The target was the putative septation protein SpoVG, a small bacterial protein. The site was made mostly of strands, with some loop residues and a helix alongside, and it mixed hydrophobic side chains with charged ones. The binder was a nanobody.

Target sequence: MQITDVKIRKVATEGRMKALASITLDHEFVVHDLRIIEGSSGLFVAMPSKRTPEGIFRDIAHPINGEMRQKVEAAVLETYSNMDVEILDPQHVSYGTHE

Starting nanobody: DVQLVESGGGLVQPGGSLRLSCAASGRTISDDIMGWFRQAPGKAREFVVAIDAYGNSIDAVSLEGRFTISRDNAKNTVYLQINSLRPEDTAVYYCASSLSSTLIGIEDPDNYAYWGQGTLVTVSS

Backbone model:
């Protein structure tokens, strides 16, 4: 399974969340709302999640093995590092995909 | 039944280092988010640092990166490395386990299902 596109929108905040990301898999499937987070040992990628009624956050889409998780994280973070001049557009819409 | 047991607390000199351990039983913690909190006398419990199942971590910015969490899944144990100890680091340190799958919201102690009894760290001049 290949990551065939990455879209990133930087967030102009002081918090740990630095950007939102979307990934396209095999040109056929898009996952929205990945988050680039500043951790204590550097940036990492949080998968899309929702808050349960109990207040716990659960991933709604995620890699099921370490190889794929590392592939997703590497692709997202590499793209993020190469876009240091782009400014987040609050109305930015995901490219090329719609229902 | 789940138990978290902290150890390694004690009396240390300012500028020193200390490593705390948190051994878990009754549950495999390899998929849990694990956190450390501390409580100084007369103060509210304060978030220190947390680690997810993948080794990503977040820490309290006010602690200036002096606190590092690590995980050893083979021993069902997490650690807290405390460097450059200061008198204000004197507190009871608590290990906690959350069933959340993401570090989002993890600074809130209400997000944690299991808690240890704590280990005292005293930093004296």
């Amino acid at each position: 399974m290949q990551i065939t596109d990455v879209k990133i929108r930087k967030v102009a905040t002081e918090g740990r969340m630095k950007a939102l990301a979307s990934i396209t898999l095999d040109h056929e499937f898009v996952v929205h709302d990945l988050r680039i987070i500043e951790g204590s040992s550097g940036l990492f990628v949080a998968m899309p999640s929702k808050r349960t009624p109990e207040g716990i956050f659960r991933d709604i889409a995620h890699p099921i093995n370490g190889e794929m998780r590392q592939k997703v994280e590497a692709a997202v973070l590499e793209t993020y590092s190469n876009m240091d001049v782009e400014i987040l557009d609050p109305q930015h819409v995901s490219y090329g995909t719609h229902e | 039944d789940v138990q978290l047991v902290e150890s390694g607390g004690g009396l240390v000199q300012p500028g020193g280092s200390l490593r705390l351990s948190c051994a878990a039983s009754g549950r495999t913690i390899s998929d849990d988010i694990m956190g450390w909190f501390r409580q100084a006398p007369g103060k509210a419990r304060e978030f220190v640092v947390a680690i997810d199942a993948y080794g990503n971590s977040i820490d309290a910015v006010s602690l200036e990166g002096r606190f590092t969490i690590s995980r050893d899944n083979a021993k069902n144990t997490v650690y807290l490395q405390i460097n450059s100890l200061r008198p204000e680091d004197t507190a009871v340190y608590y290990c906690a386990s959350s069933l959340s799958s993401t570090l989002i919201g993890i600074e809130d102690p209400d997000n944690y299902a299991y808690w240890g009894q704590g280990t005292l760290v005293t930093v004296s001049s």

All structures and binding effects here were predicted by computer, not measured in experiments. Residues are numbered sequentially along each chain, rather than by an antibody scheme.

At the start, the nanobody's CDR2 loop met target Arg16, Ser40, Phe44 and Arg69, while CDR3 met target Arg35, Phe44, Phe57 and Asp59. Each candidate added a pair of mutations to the best design so far, the baseline.

Consider Tyr54→Thr with Leu103→Trp, which was predicted to make binding far worse. In the baseline, Tyr54 in CDR2 lay against target Arg69 and hydrogen-bonded to it, while Leu103 in CDR3 rested on target Phe44. The candidate had no reliable bound structure. Threonine may have been too short or tryptophan too bulky, but their effects could not be separated.

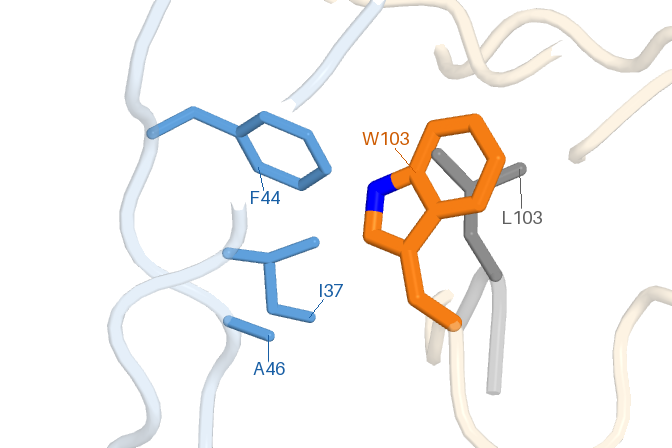
Leu103→Trp, with the old side chain in gray, the new one in orange, and target Ile37, Phe44 and Ala46 in blue. In every panel, a dashed line is a polar contact in that particular model; only those that persist from model to model count as bonds in the text.

Next came Tyr54→Gln and Ser101→Ile. Predicted affinity fell sharply. Binder Ser101 had paired backbone to backbone with target Phe57, with further hydrogen bonds to that residue's backbone and to target Asp59. Isoleucine has no hydroxyl for this polar spot, and glutamine lacks the ring that had covered target Arg69. Either could have mattered, as the candidate could not be placed with confidence.

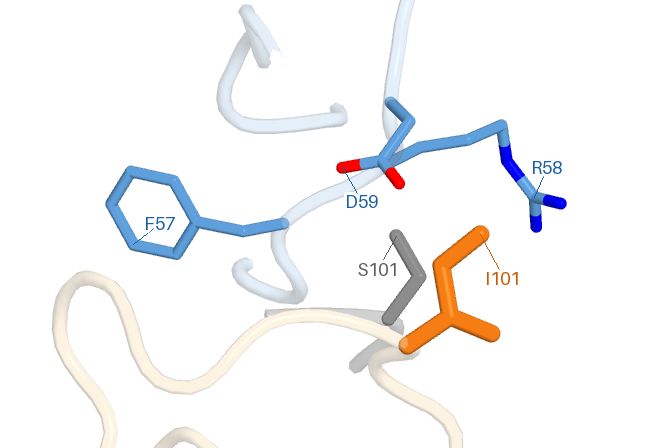
Ser101→Ile beside target Phe57, Arg58 and Asp59.

Tyr54→Gln with Asn56→Asp greatly weakened modelled binding and left the pose uncertain. Besides removing the tyrosine ring again, this put a negative charge where neutral Asn56 had touched target Phe44. Holding a charge against a hydrophobic surface is usually costly, which may have contributed.

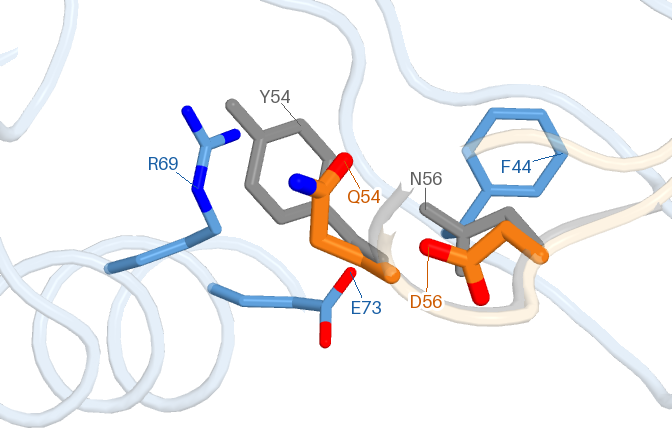
Asn56→Asp and Tyr54→Gln with target Phe44, Arg69 and Glu73.

Take Asp59→Lys with Leu99→Ile, expected to bind far less well. Binder Asp59 had made a backbone hydrogen bond to target Arg16, whereas Leu99 only grazed target Ile56 and Arg58. Repulsion between lysine and Arg16 was plausible, though there was no trustworthy structure to check.

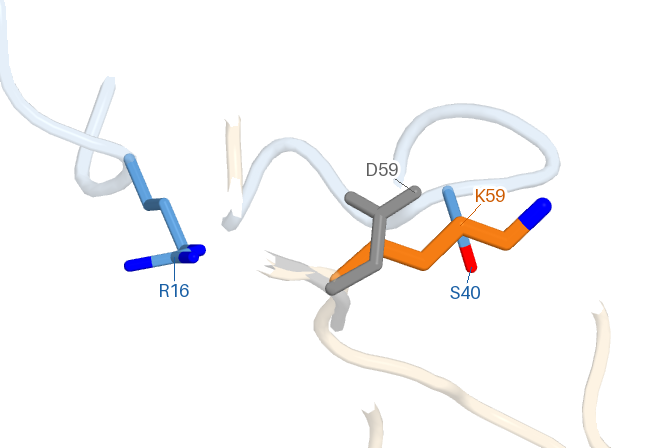
Asp59→Lys, laid onto the earlier design's pose, near target Arg16 and Ser40.

Another candidate carried Asn56→Tyr and Asp59→Glu. Computed affinity dropped steeply, and no clear binding mode emerged. Glutamate kept the negative charge near target Arg16 but extended its reach, and tyrosine brought a large ring to target Phe44. Aromatic rings often pack well together, but there may have been no room here.

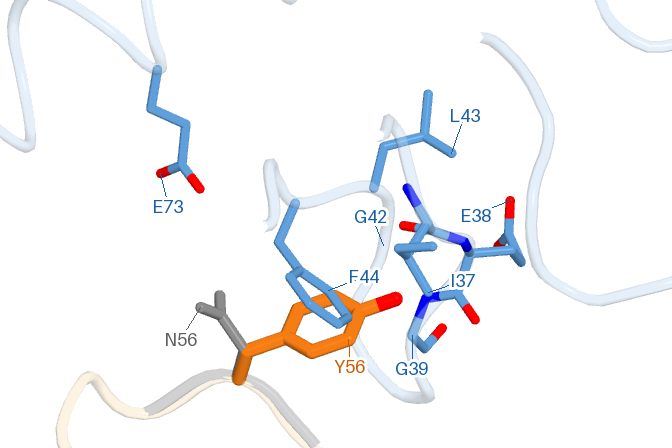
Asn56→Tyr, overlaid on the earlier pose, among target residues including Ile37, Glu38 and Phe44.

Asn56→Tyr with Thr102→Glu also weakened predicted binding greatly. Binder Thr102 had leaned on target Phe57, a contact that a long, charged side chain might suit poorly. With no dependable pose, and with tyrosine again at position 56, the loss could not be pinned on glutamate.

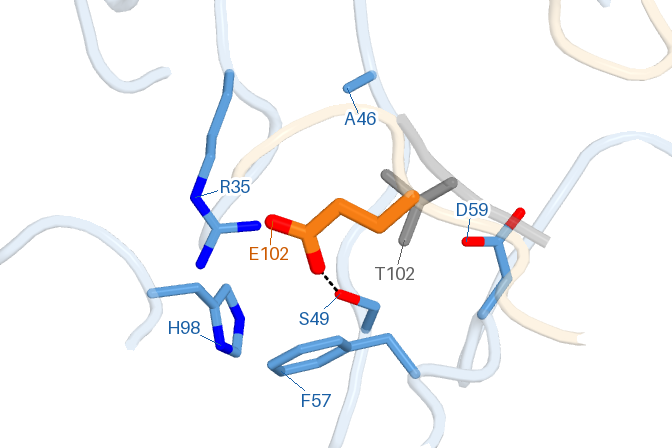
Thr102→Glu among target residues including Arg35, Phe57 and Asp59.

Consider Ile58→Tyr with Leu103→Gly, for which modelled binding was far worse. Both original side chains had pressed against target Phe44, and Ile58 also touched target Arg16. Glycine removed one side chain and tyrosine enlarged the other, perhaps spoiling that hydrophobic cluster. The pose was unresolved, and the starting design remained the baseline.

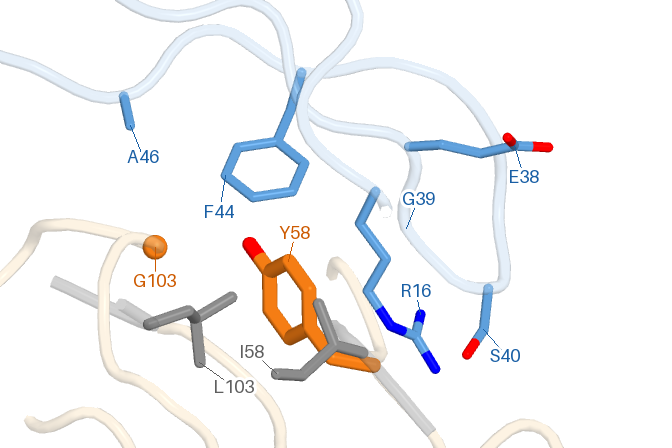
Ile58→Tyr and Leu103→Gly with target residues including Arg16, Phe44 and Ala46.

Then came Ser101→Asp and Ile104→Leu. Predicted affinity rose sharply. Binder Asp101 kept the backbone pairing with target Phe57 and the hydrogen bond to target Asp59's backbone. It also packed against target Arg58 and Asp59, forming a salt bridge with the arginine. That attraction plausibly outweighed the like charge on Asp59 nearby. Leu104 retained isoleucine's contact with target Arg35 but lost its packing on Phe57. The salt bridge was an appealing explanation, although neither mutation was tested alone. Both entered the baseline.

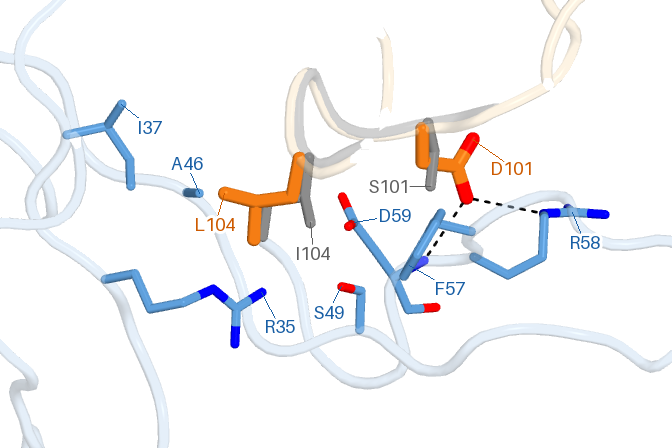
Ser101→Asp and Ile104→Leu with target residues including Arg35, Phe57, Arg58 and Asp59.

Ser100→Gln with Asn111→Val improved computed binding. Like serine, binder Gln100 touched target Phe57 and hydrogen-bonded to its backbone, but the longer side chain also reached target Ile56. Val111 settled against that same isoleucine, where asparagine had only brushed target Gly55, Ile56 and Phe57. Better coverage of hydrophobic Ile56 probably helped, and both mutations were carried forward.

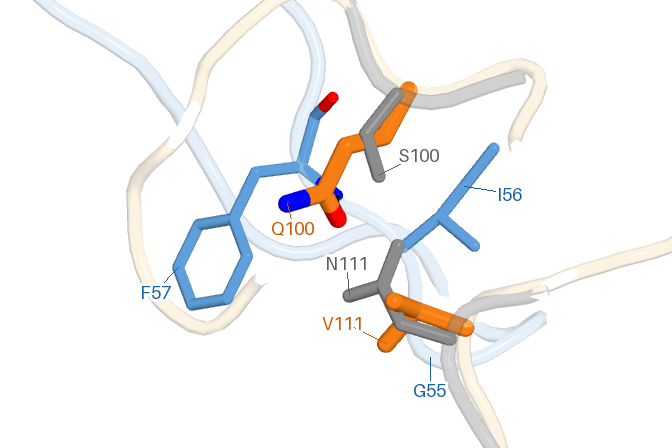
Ser100→Gln and Asn111→Val beside target Gly55, Ile56 and Phe57.

Take Tyr54→His with Leu99→Glu, which left predicted binding about the same. Histidine preserved both the packing and the hydrogen bond with target Arg69, suggesting that another polar ring could serve. Glu99 kept the backbone hydrogen bond that Leu99 now made to target Arg58 and added a salt bridge to it. The pair brought no net gain, so the baseline stood.

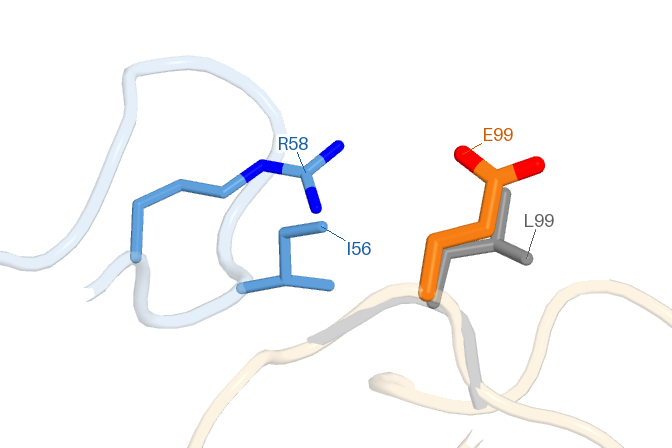
Leu99→Glu near target Ile56 and Arg58.

Leu99→Glu was then paired with Ala113→Asn. Modelled affinity declined. This time Glu99 kept the backbone hydrogen bond to target Arg58 without forming a salt bridge, and binder position 113 had no lasting contact before or after. The contacts did not explain the loss.

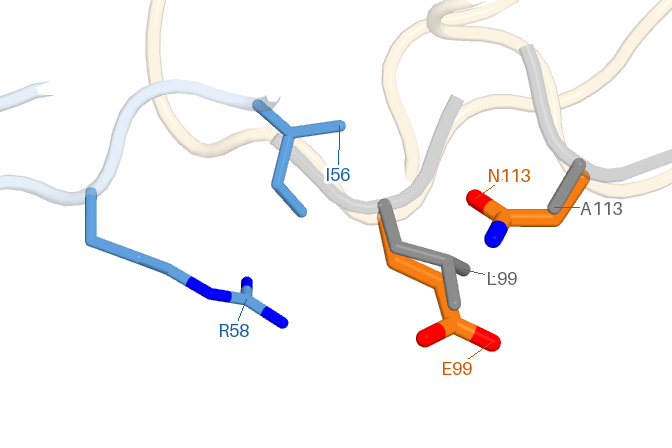
Leu99→Glu and Ala113→Asn with target Ile56 and Arg58.

Leu99→Glu with Asp110→Ala had little effect on predicted binding and was not kept. Glu99 again made only the backbone hydrogen bond to target Arg58, and neither residue at binder position 110 steadily engaged the target. A backbone bond needs no particular side chain, which may explain why it survived the swap.

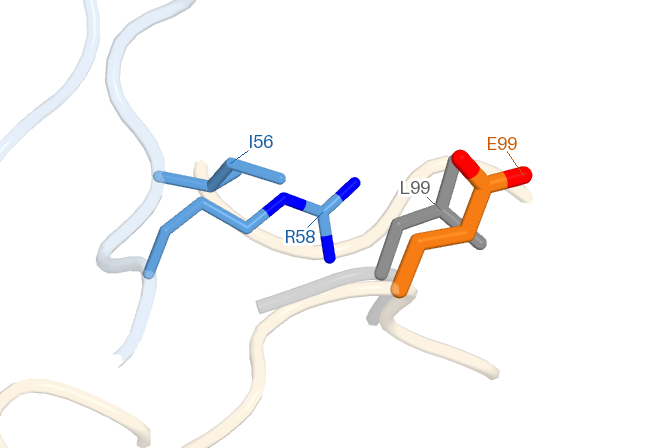
Leu99→Glu alongside target Ile56 and Arg58.

Consider Tyr54→Leu with Leu103→Tyr, which was expected to weaken binding. Binder Leu54 still lay against target Arg69, but the hydrogen bond was gone. Tyr103 packed against target Ile37 and Ala46 instead of Phe44. Either the missing bond or the shifted packing could have been responsible.

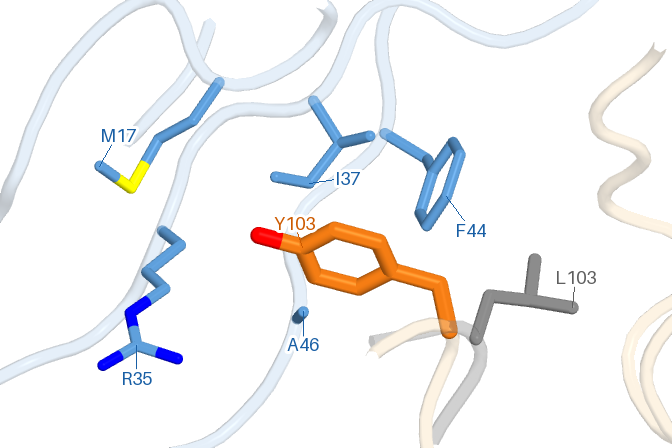
Leu103→Tyr among target residues including Ile37, Phe44 and Ala46.

The next mutations were Asp101→Tyr and Leu104→Tyr. Computed affinity fell a long way, with no convincing pose. Tyrosine could not reproduce Asp101's salt bridge to target Arg58, and its bulk may have disturbed the backbone pairing with target Phe57. Leu104 only skimmed target Ser49 and Phe57 in this baseline, but a ring there might also have crowded the interface.

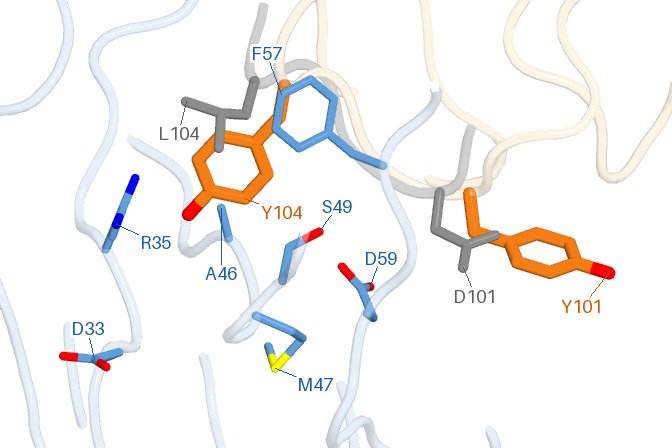
Asp101→Tyr and Leu104→Tyr with target residues including Arg35, Ser49, Phe57 and Asp59.

Asn56→Val with Asp59→Gln made predicted binding much weaker. Valine put a branched side chain where asparagine had met target Phe44, and glutamine removed the negative charge beside target Arg16. Shape and charge were both possible causes, but the complex was too uncertain to tell.

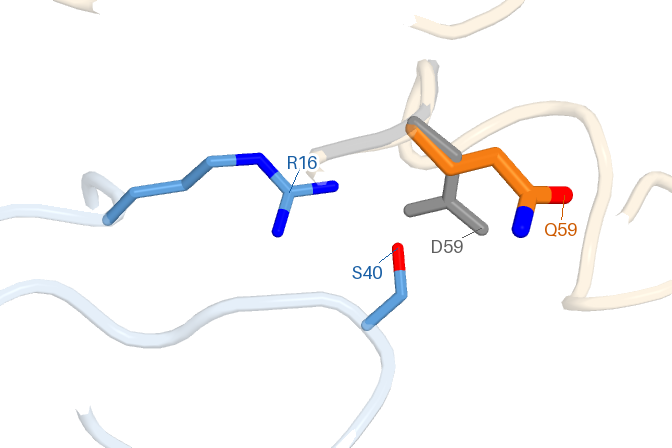
Asp59→Gln, placed on the earlier design's pose, near target Arg16 and Ser40.

Take Asn56→Asp with Ile58→Val, modelled as binding far worse and lacking a settled pose. Both mutations looked conservative, yet both altered residues touching target Phe44. Aspartate added a charge there, while valine shortened a side chain that had spanned target Phe44 and Arg16, perhaps leaving a gap.

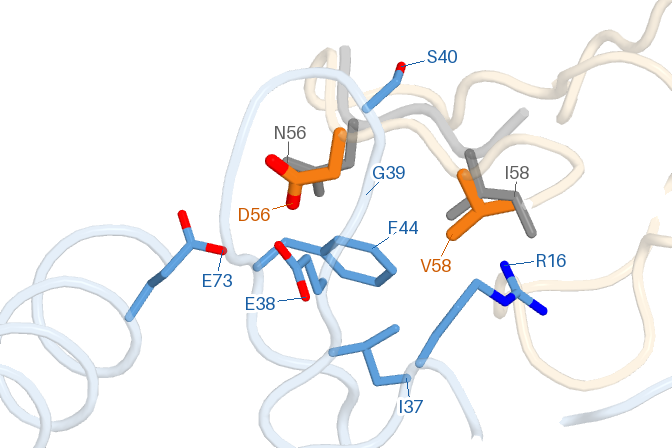
Asn56→Asp and Ile58→Val with target residues including Arg16, Glu38 and Phe44.

Ser57→Gln and Ile58→Glu followed. Predicted affinity plunged, and the nanobody could not be reliably positioned. Binder Ser57 had hydrogen-bonded to target Ser40 through both backbone and side chain, a close fit that glutamine might disrupt. Glutamate meanwhile put a charge in place of isoleucine's hydrophobic contact with target Phe44.

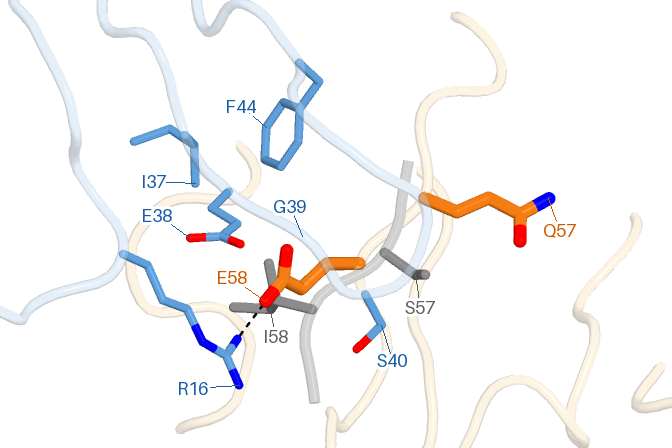
Ser57→Gln and Ile58→Glu with target residues including Arg16, Ser40 and Phe44.

Asn56→Thr with Ile58→Leu greatly reduced computed binding. Binder Thr56 still touched target Phe44, but Leu58 kept only its contact with target Arg16. Over in CDR3, Asp101 lost both its backbone pairing with target Phe57 and its salt bridge to target Arg58. Small changes of shape in one loop thus appeared able to unseat the other.

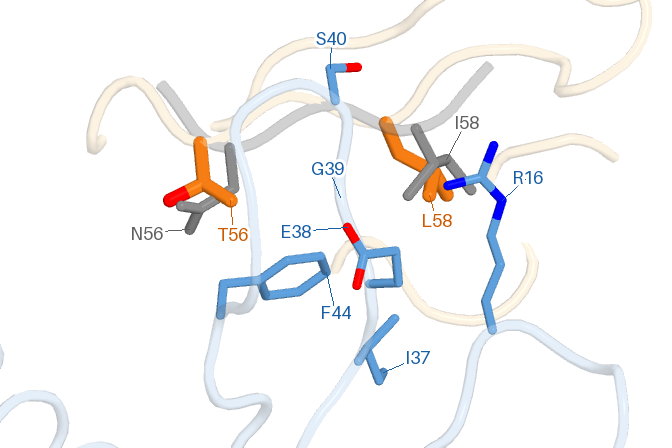
Asn56→Thr and Ile58→Leu with target residues including Arg16, Ile37 and Phe44.

Consider Asp59→Asn with Val111→Asn, which worsened predicted binding. Binder Asn59 kept the backbone hydrogen bond to target Arg16 and gained hydrogen bonds to target Ser40, but gave up its charge. Asn111 made only glancing contact with target Gly55 and Ile56, where valine had packed against the isoleucine. The new bonds apparently did not make up for the lost charge, the lost packing, or both.

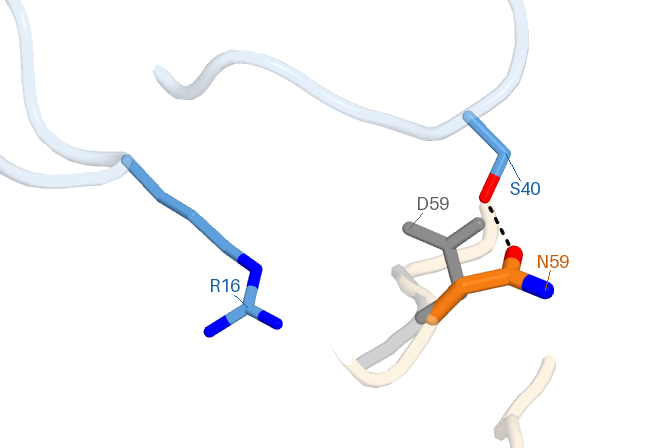
Asp59→Asn beside target Arg16 and Ser40.

The best design overall carried Ser100→Gln, Ser101→Asp, Ile104→Leu and Asn111→Val, all in CDR3. It was predicted to bind far better than the start, with moderate confidence in its modelled interface.

Final nanobody: DVQLVESGGGLVQPGGSLRLSCAASGRTISDDIMGWFRQAPGKAREFVVAIDAYGNSIDAVSLEGRFTISRDNAKNTVYLQINSLRPEDTAVYYCASSLQDTLLGIEDPDVYAYWGQGTLVTVSS

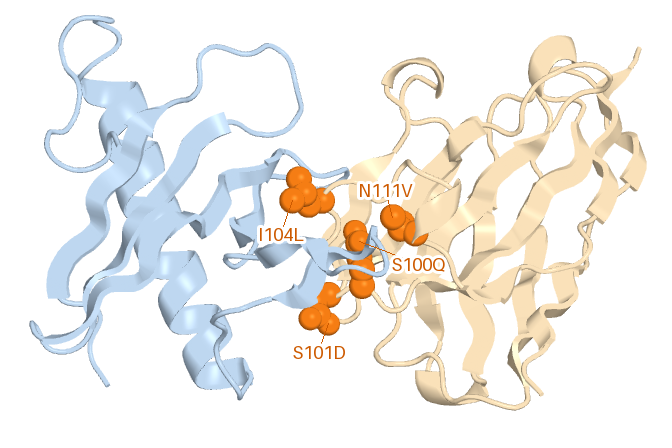
The whole final complex, with the target in pale blue, the binder in pale orange and the side chains that differ from the start as orange spheres.

The predictions favored a binder whose CDR3 followed the target strand from Ile56 to Asp59. That meant aspartate at binder position 101, pairing with the backbone of target Phe57 and reaching Arg58, along with Gln100 and hydrophobic Val111 to cover target Ile56. Binder Thr102 rested on target Phe57, and Leu103 on target Phe44. Because mutations came in pairs, these individual roles remained inferences.

In CDR2, the predictions favored the original residues: a hydrogen-bonding ring at 54 for target Arg69, neutral Asn56 and hydrophobic Ile58 for target Phe44, small Ser57 for target Ser40, and aspartate at 59 beside target Arg16. Every candidate that altered binder positions 56 to 59 lost predicted affinity, even with conservative swaps. The predictions also argued against large aromatic side chains at 101, 103 and 104, and showed no benefit from an extra negative charge at 99.